# Reading a nanobody interface with PilT

The target is the twitching motility protein PilT from Chloroflexota, possibly a single domain of it: MTNKGKFVLDTNVIVSAVLMKKSVARQAFDTASQTGDILLSTDVIDELQEVLSRPAFDRYVDEEDRIKFLALLVKESTLIEISEKVTECRDPKDDKFLELAVNGKADLIISGDKDLQVLHPFRGIDILSPREFLDKPS

The starting binder is a nanobody, numbered sequentially: QVQLQESGGGLVQAGGSLRLSCAASGSTFSIIVVGWYRQAPGKQRELVAVILRGRTWYADSVKGRFTISRDNAKNTVYLQMDSLRPEDTAVYYCNAALRIGVRADYWGQGTQVTVSS

Computed backbone of the complex, before any changes:
């Protein structure tokens, strides 16, 4: 297969991947970045920057290293401009992941959030947990 | 079209200082992240410093000697390099991610830094 996947990861998956090197979230993040393109929007980047700058995470990973991770993620990701709005989630804050996936023509959203997973498949876009993504044949 | 131009390289004695500049030109400047990379002959390009809006990171090999900073008014990112060593000899590249709706991975042409003993 020569077609690379286009992936959206929710904020919790990315944050868990940064903080916990031996997590399912980290394995999913690493696999997604190695086998395809991670998509980002400015709204998702803004949320990641806000969450990853919280002092409570200093006990897990130094702030500087959390910033390096995010900076490299942004540089290696495909940045998608949002032109079409999506309002589907029970929690409207999660609509940004659907918007990103629709506008970026993603193949997959990787999320442990059951409120997102219940929408699977959304307009032909799969919504899988990190474990389900890792169990998928390549 | 957005272009990045590095400047400020040159020949310097060990222990000396240089300040590199990375200027972005084009119609829209919404710089999200800038990284400085270096590549010595026969080696792979390595990341030495990054700035994401106002937060910084440095590779261990340059920590305490290099300082990355941003001047929003001039739309320019700087790398101040102090206490230079011969091992710092390399071509230095800036790389930026910009908000333009497609691939936003822009590279400059590079500037040579040569540190003599």
């Amino acid at each position: 297969m020569t077609n690379k996947g286009k992936f959206v990861l929710d904020t919790n998956v990315i944050v868990s991947a940064v903080l916990m090197k031996k997590s399912v979230a980290r394995q999913a993040f690493d696999t997604a970045s190695q086998t395809g393109d991670i998509l980002l929007s400015t709204d998702v980047i803004d949320e990641l920057q806000e969450v990853l700058s919280r002092p409570a995470f200093d006990r897990y990973v130094d702030e500087e290293d959390r910033i390096k991770f995010l900076a490299l993620l942004v540089k290696e990701s495909t940045l998608i401009e949002i032109s079409e709005k999506v309002t589907e989630c029970r929690d409207p804050k999660d609509d940004k992941f659907l918007e990103l996936a629709v506008n970026g023509k993603a193949d997959l959203i990787i999320s442990g959030d059951k409120d997102l997973q219940v929408l699977h498949p959304f307009r032909g876009i799969d919504i899988l947990s990190p474990r389900e993504f890792l169990d998928k044949p390549s | 079209q957005v272009q990045l131009q590095e400047s400020g390289g040159g020949l310097v004695q060990a222990g000396g200082s240089l300040r590199l500049s990375c200027a972005a030109s084009g119609s829209t400047f919404s710089i999200i992240v800038v990284g400085w990379y270096r590549q010595a002959p026969g080696k792979q390009r390595e990341l030495v410093a990054v700035i994401l809006r106002g937060r910084t990171w440095y590779a261990d090999s340059v920590k305490g000697r290099f300082t990355i900073s941003r001047d929003n008014a001039k739309n320019t990112v700087y790398l101040q390099m102090d206490s230079l060593r011969p091992e710092d000899t390399a071509v230095y590249y800036c790389n930026a991610a910009l908000r333009i709706g497609v691939r936003a991975d822009y590279w400059g042409q590079g500037t040579q830094v040569t540190v003599s003993s």

The site is a helical surface spanning target Thr42 to Lys75, plus a loop carrying Leu79. Structures and outcomes here are model predictions, so experiments might disagree. Each candidate is compared with the reference, the best design so far, and mutations carry forward only where stated.

## W57Q

Does W57Q bind less well than the reference?

Prediction: yes, less well. In CDR2, Trp57 lies against target Glu64 and Lys68 and hydrogen-bonds to Asp65. The glutamine candidate cannot be placed reliably, suggesting that the broad ring matters.

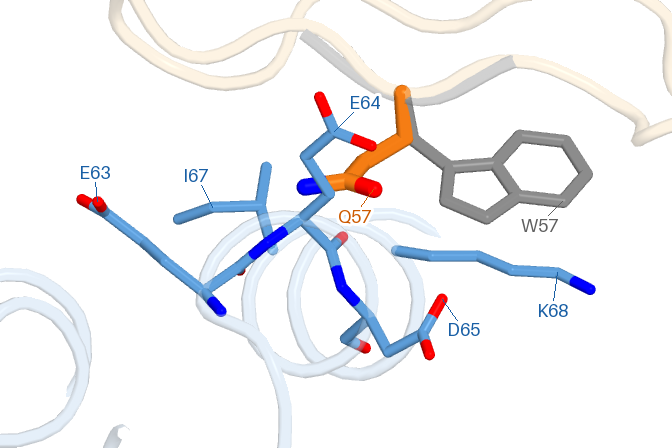
W57Q overlaid on the reference pose near target Glu64, Asp65 and Lys68, with the old side chain gray, the new orange and target residues blue. Dashes in these pictures mark polar contacts in a single prediction; a bond that most other predictions lack is treated as absent in the text.

## R53K and R99N

Is binding enhanced by R53K with R99N?

Prediction: yes, enhanced. CDR2's Lys53 keeps arginine's salt bridge to target Asp46 but drops its hydrogen bond to Gln49, which gains one from the backbone of binder Leu52. In CDR3, Asn99 loosens contact with target Thr42. Neither mutation can be credited alone, and both carry forward.

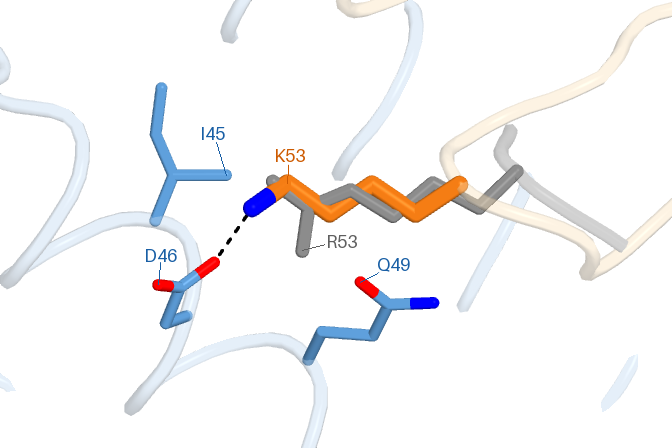
R53K beside target Asp46 and Gln49.

## R103G

If the binder carried R103G, would binding strengthen?

Prediction: no, it would weaken. CDR3's Arg103 forms a salt bridge with target Asp37, despite the nearby positive Lys4. Glycine loses it, and binder Val102 loses its backbone hydrogen bond to target Leu79, perhaps because the loop becomes more flexible.

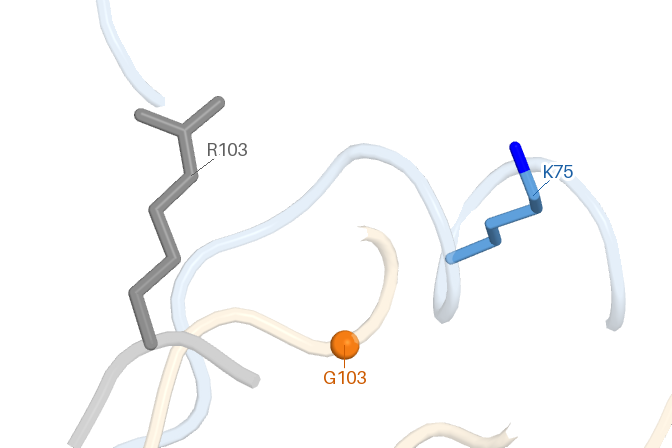
R103G near target Lys75, with the old binder overlaid on the new pose.

## L52F and R103Y

Do L52F and R103Y do anything to binding?

Prediction: yes, they weaken it greatly. CDR2's Leu52 nestles against target Leu70 and Ala71; phenylalanine meets Ile45 and Leu70 instead, without the backbone bond to Gln49. Tyr103 finds no lasting partner, and the bond to target Leu79 disappears. Either mutation could be responsible.

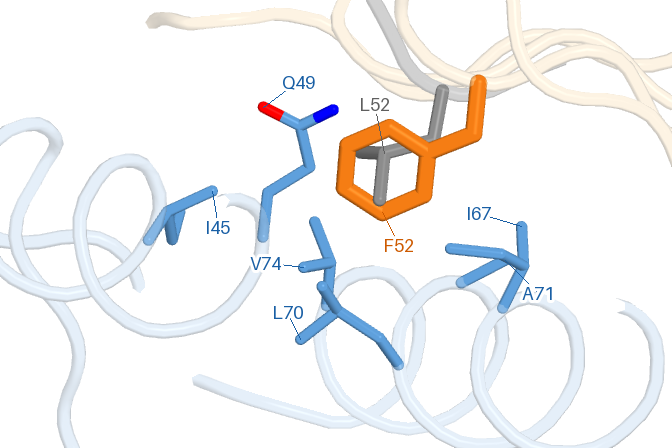
L52F among target Ile45, Gln49, Leu70 and Ala71.

## V50G

We need a binder at least as good as the reference. Does V50G clear that bar?

Prediction: no, it falls far short. CDR2's Val50 only grazes target Ala71, yet with glycine, hydrogen bonds to target Asp65 and Leu79 vanish too. Valine may brace the surrounding binding surface.

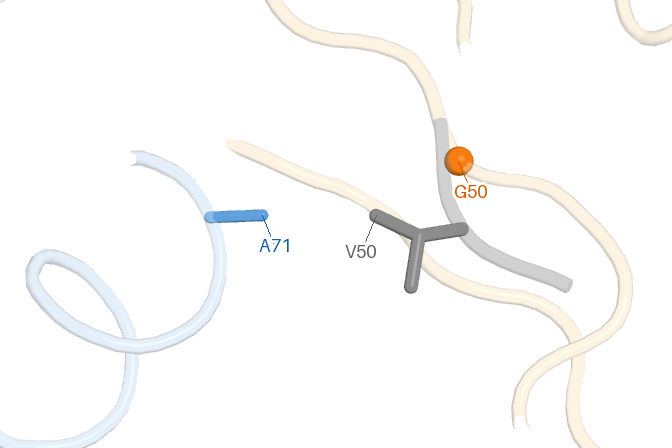
V50G opposite target Ala71.

## D105I

Is D105I neutral for binding?

Prediction: no, it is detrimental. CDR3's Asp105 brushes target Lys75. Isoleucine makes fuller contact, but apparently that does not repay replacing a polar, negative group beside a lysine.

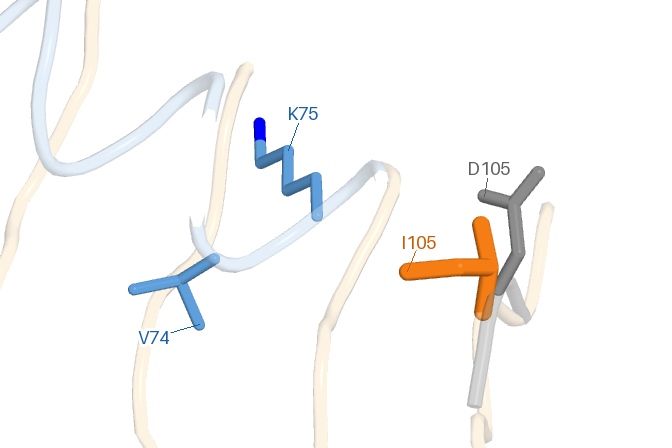
D105I near target Val74 and Lys75.

## I32V and L52A

Does I32V with L52A bind less well than the reference?

Prediction: yes, less well. CDR1's Val32 sits closer to target Thr42 and Leu79 than isoleucine does, but Ala52 gives up Leu70 and Ala71. The pose shifts, and binder Lys53 trades target Asp46 for Asp43 as its salt-bridge partner.

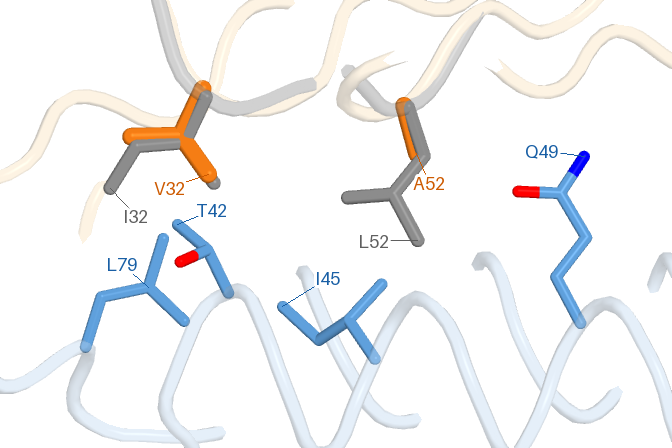
L52A and I32V near target Thr42, Ile45, Gln49 and Leu79, with the old binder overlaid on the new pose.

## L52Q and A97E

Is binding enhanced by L52Q with A97E?

Prediction: no, sharply diminished. No dependable pose emerges. Leu52 faces nonpolar target Leu70 and Ala71, while CDR3's Ala97 rests against target Lys75. Burying polar groups at either spot may be costly, even with a positive charge nearby.

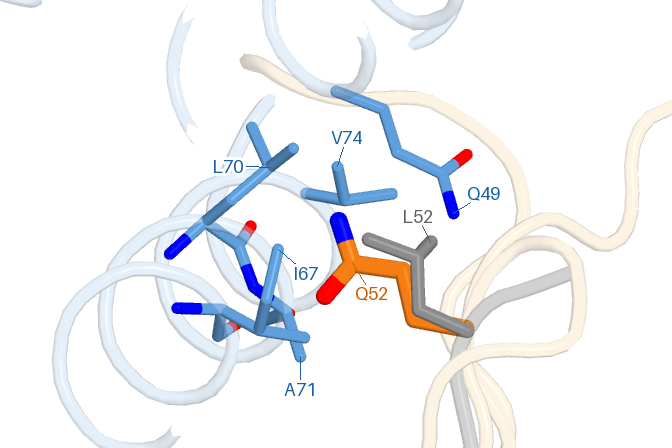
L52Q overlaid on the reference pose near target Leu70 and Ala71.

## L52G and V102I

If the binder carried L52G and V102I, would binding strengthen?

Prediction: no, it would weaken greatly. The placement becomes uncertain. Glycine removes the side chain facing target Leu70 and Ala71, a likelier culprit than enlarging Val102, which bonds to target Leu79 through its backbone. The pairing leaves that unproven.

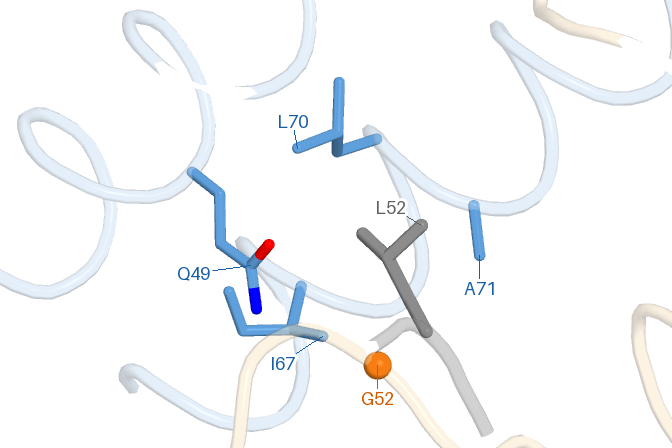
L52G overlaid on the reference pose near target Gln49, Leu70 and Ala71.

## N95M and R103W

Do N95M and R103W do anything to binding?

Prediction: yes, they weaken it severely. In CDR3, Asn95 hydrogen-bonds to target Lys75 and Arg103 pairs with target Asp37. The hydrophobic replacements are ill suited to either job, and no trustworthy pose results.

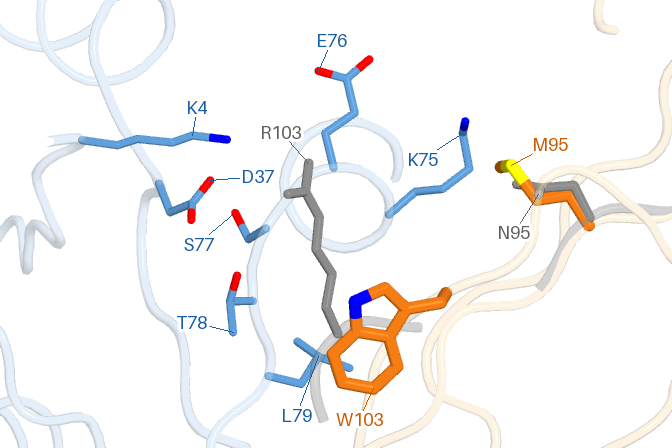
R103W and N95M overlaid on the reference pose near target Lys4, Asp37 and Lys75.

## Y58R

Does Y58R clear the bar set by the reference?

Prediction: yes, and surpasses it. CDR2's Tyr58 reaches target Glu64 through a backbone hydrogen bond. Arginine forms a salt bridge there instead, plausibly suiting the target's acidic Glu63 to Asp65 stretch. Y58R carries forward.

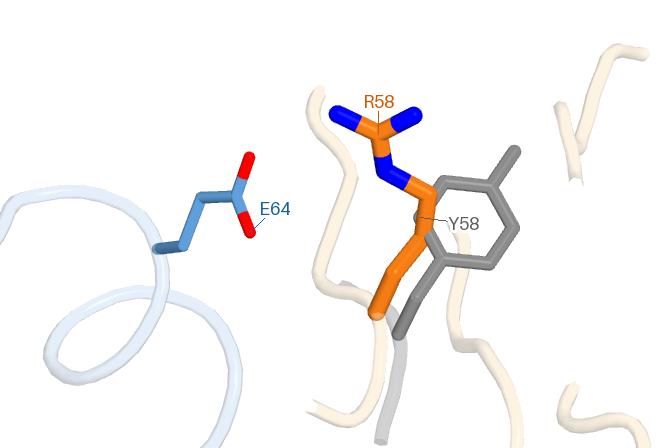
Y58R beside target Glu64.

## V102A and D105T

Is V102A with D105T a neutral change?

Prediction: yes, about neutral. Ala102 makes a backbone bond to target Leu79, which Val102 only skims in this reference. Thr105 leans more closely on target Lys75 while staying polar. Small gains and losses may cancel.

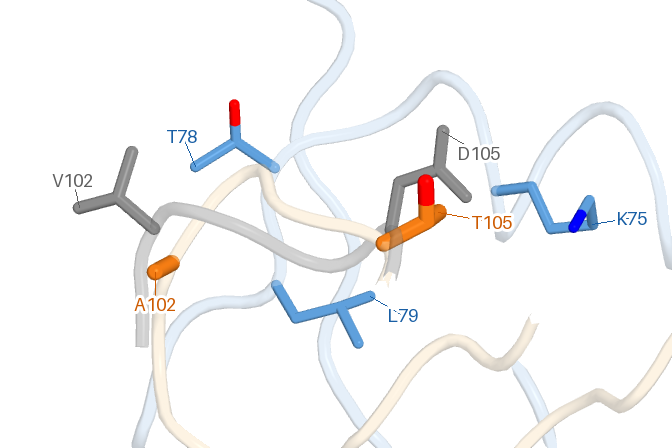
V102A and D105T near target Lys75, Thr78 and Leu79.

## N95Q and A104F

Does N95Q with A104F bind less well than the reference?

Prediction: yes, less well. Gln95 preserves the hydrogen bond to target Lys75, and both larger CDR3 side chains press against that lysine. Binder Leu52 loses its bond to target Gln49, but the contacts offer no clear explanation.

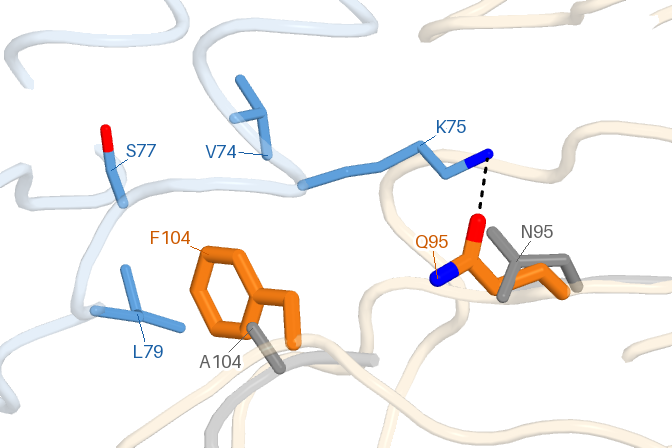
A104F and N95Q around target Val74, Lys75 and Leu79.

## V33A and L98N

Is binding enhanced by V33A with L98N?

Prediction: no, diminished. CDR1's Ala33 retains valine's contacts with target Ala71, Val74 and Lys75, and CDR3's Asn98, like leucine, hardly reaches target Leu79. The contacts do not explain the loss.

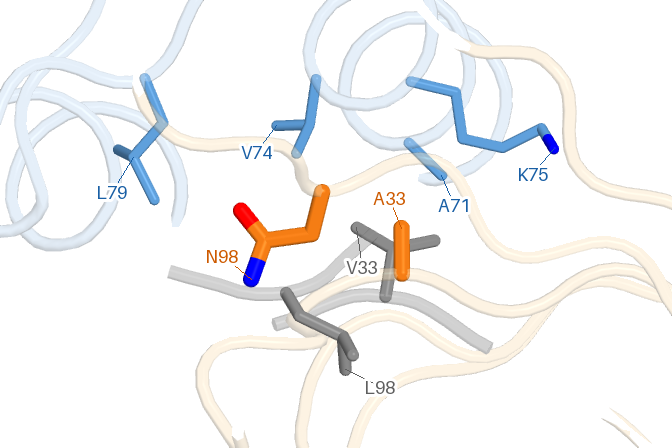
V33A and L98N near target Ala71, Val74, Lys75 and Leu79.

## K53S and N99R

If the binder carried K53S and N99R, would binding strengthen?

Prediction: no, it would weaken. Ser53 hydrogen-bonds to target Gln49 but forfeits the Asp46 salt bridge. The restored Arg99 leaves target Thr42 and merely brushes Leu79. Both changes may contribute.

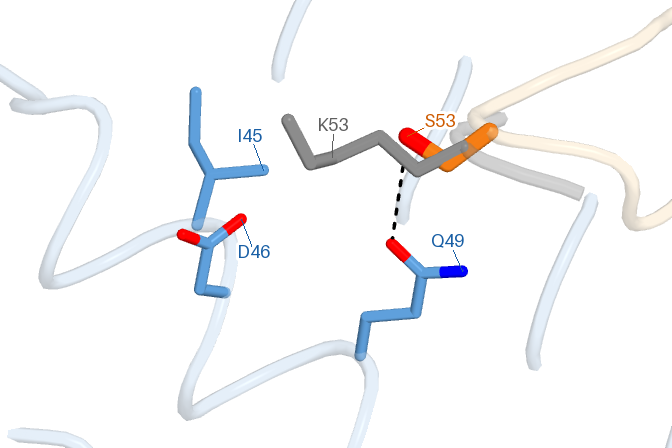
K53S beside target Asp46 and Gln49.

## V50A

Does V50A do anything to binding?

Prediction: yes, it weakens it. Val50 now sits against target Ala71, which alanine scarcely reaches, and binder Asn95 loses its hydrogen bond to target Lys75. As with glycine, the position seems to need more bulk.

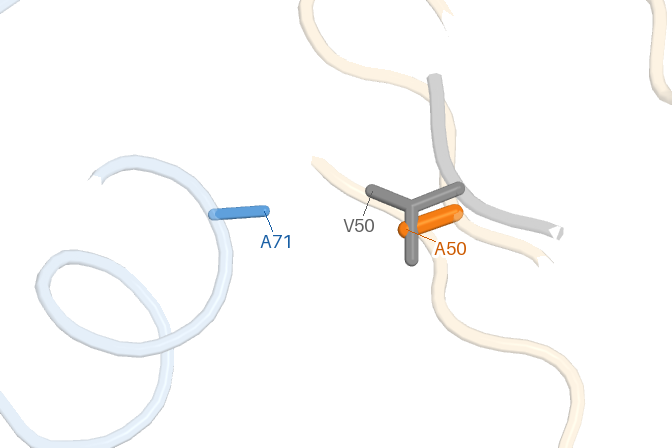
V50A opposite target Ala71.

## R55K and A97V

We still want at least the reference's binding. Does R55K with A97V deliver it?

Prediction: yes, and exceeds it. CDR2's Lys55 keeps the salt bridge to target Glu63 and contact with Ile67, releasing Gln49 and Ser53. Val97 fits against target Val74 and Lys75, which alanine only grazes here, and binder Asp105 gains a salt bridge to that lysine. Better filling may help, though neither mutation is tested alone. Both carry forward.

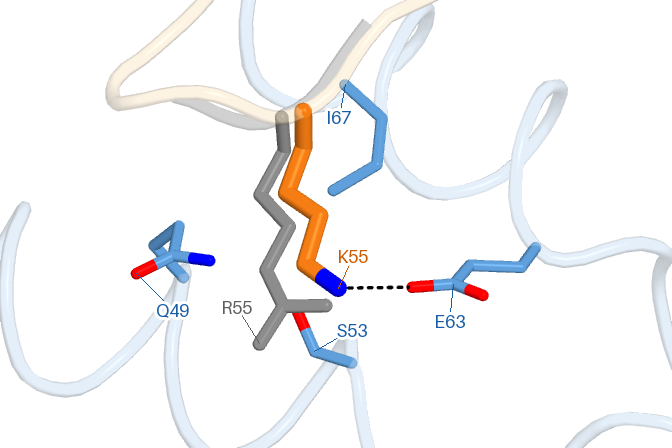
R55K near target Gln49, Ser53, Glu63 and Ile67.

## G101Y

Is G101Y neutral for binding?

Prediction: yes, essentially neutral. In CDR3, tyrosine spreads over target Leu79, Ile80 and Glu81, whereas glycine only skims Leu79. Extra contact at this edge brings no evident benefit.

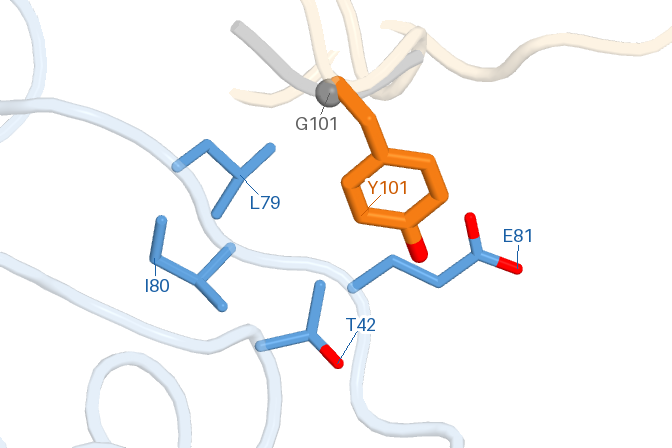
G101Y beside target Leu79, Ile80 and Glu81.

## The resulting design

The best design combines R53K, R55K, Y58R, A97V and R99N. It has a confidently modelled interface and is predicted to bind far better than the starting nanobody.

Its sequence is: QVQLQESGGGLVQAGGSLRLSCAASGSTFSIIVVGWYRQAPGKQRELVAVILKGKTWRADSVKGRFTISRDNAKNTVYLQMDSLRPEDTAVYYCNAVLNIGVRADYWGQGTQVTVSS

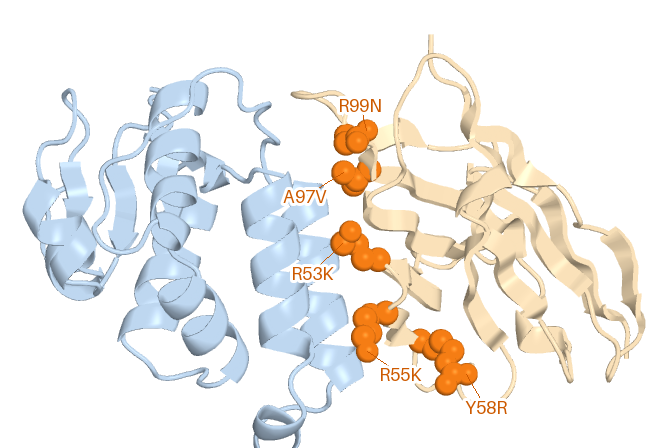
The final complex, with the target pale blue, the binder pale orange and side chains that differ from the start as orange spheres.

## What this target wants

The predictions favor an aliphatic core: binder Val33, Val50, Leu52 and Val97 covering target Leu70, Ala71 and Val74. Around it, they favor positive side chains facing acids, with binder Lys53 at target Asp46, Lys55 at Glu63, and both Arg58 and framework Lys63 at Glu64. Binder Trp57 supplies a broad ring against target Glu64 and Lys68.

Target Lys75 appears to suit polar partners, binder Asn95 and Asp105, while target Leu79 is held through the backbone of binder residue 102.

The predictions discourage shrinking binder Val50, replacing Trp57 with glutamine or Arg103 with glycine, and putting isoleucine at 105. Every candidate replacing Leu52 also fares worse, though always with a second mutation. Added bulk in CDR3 is no guarantee of better predicted binding, even when it touches more of the target.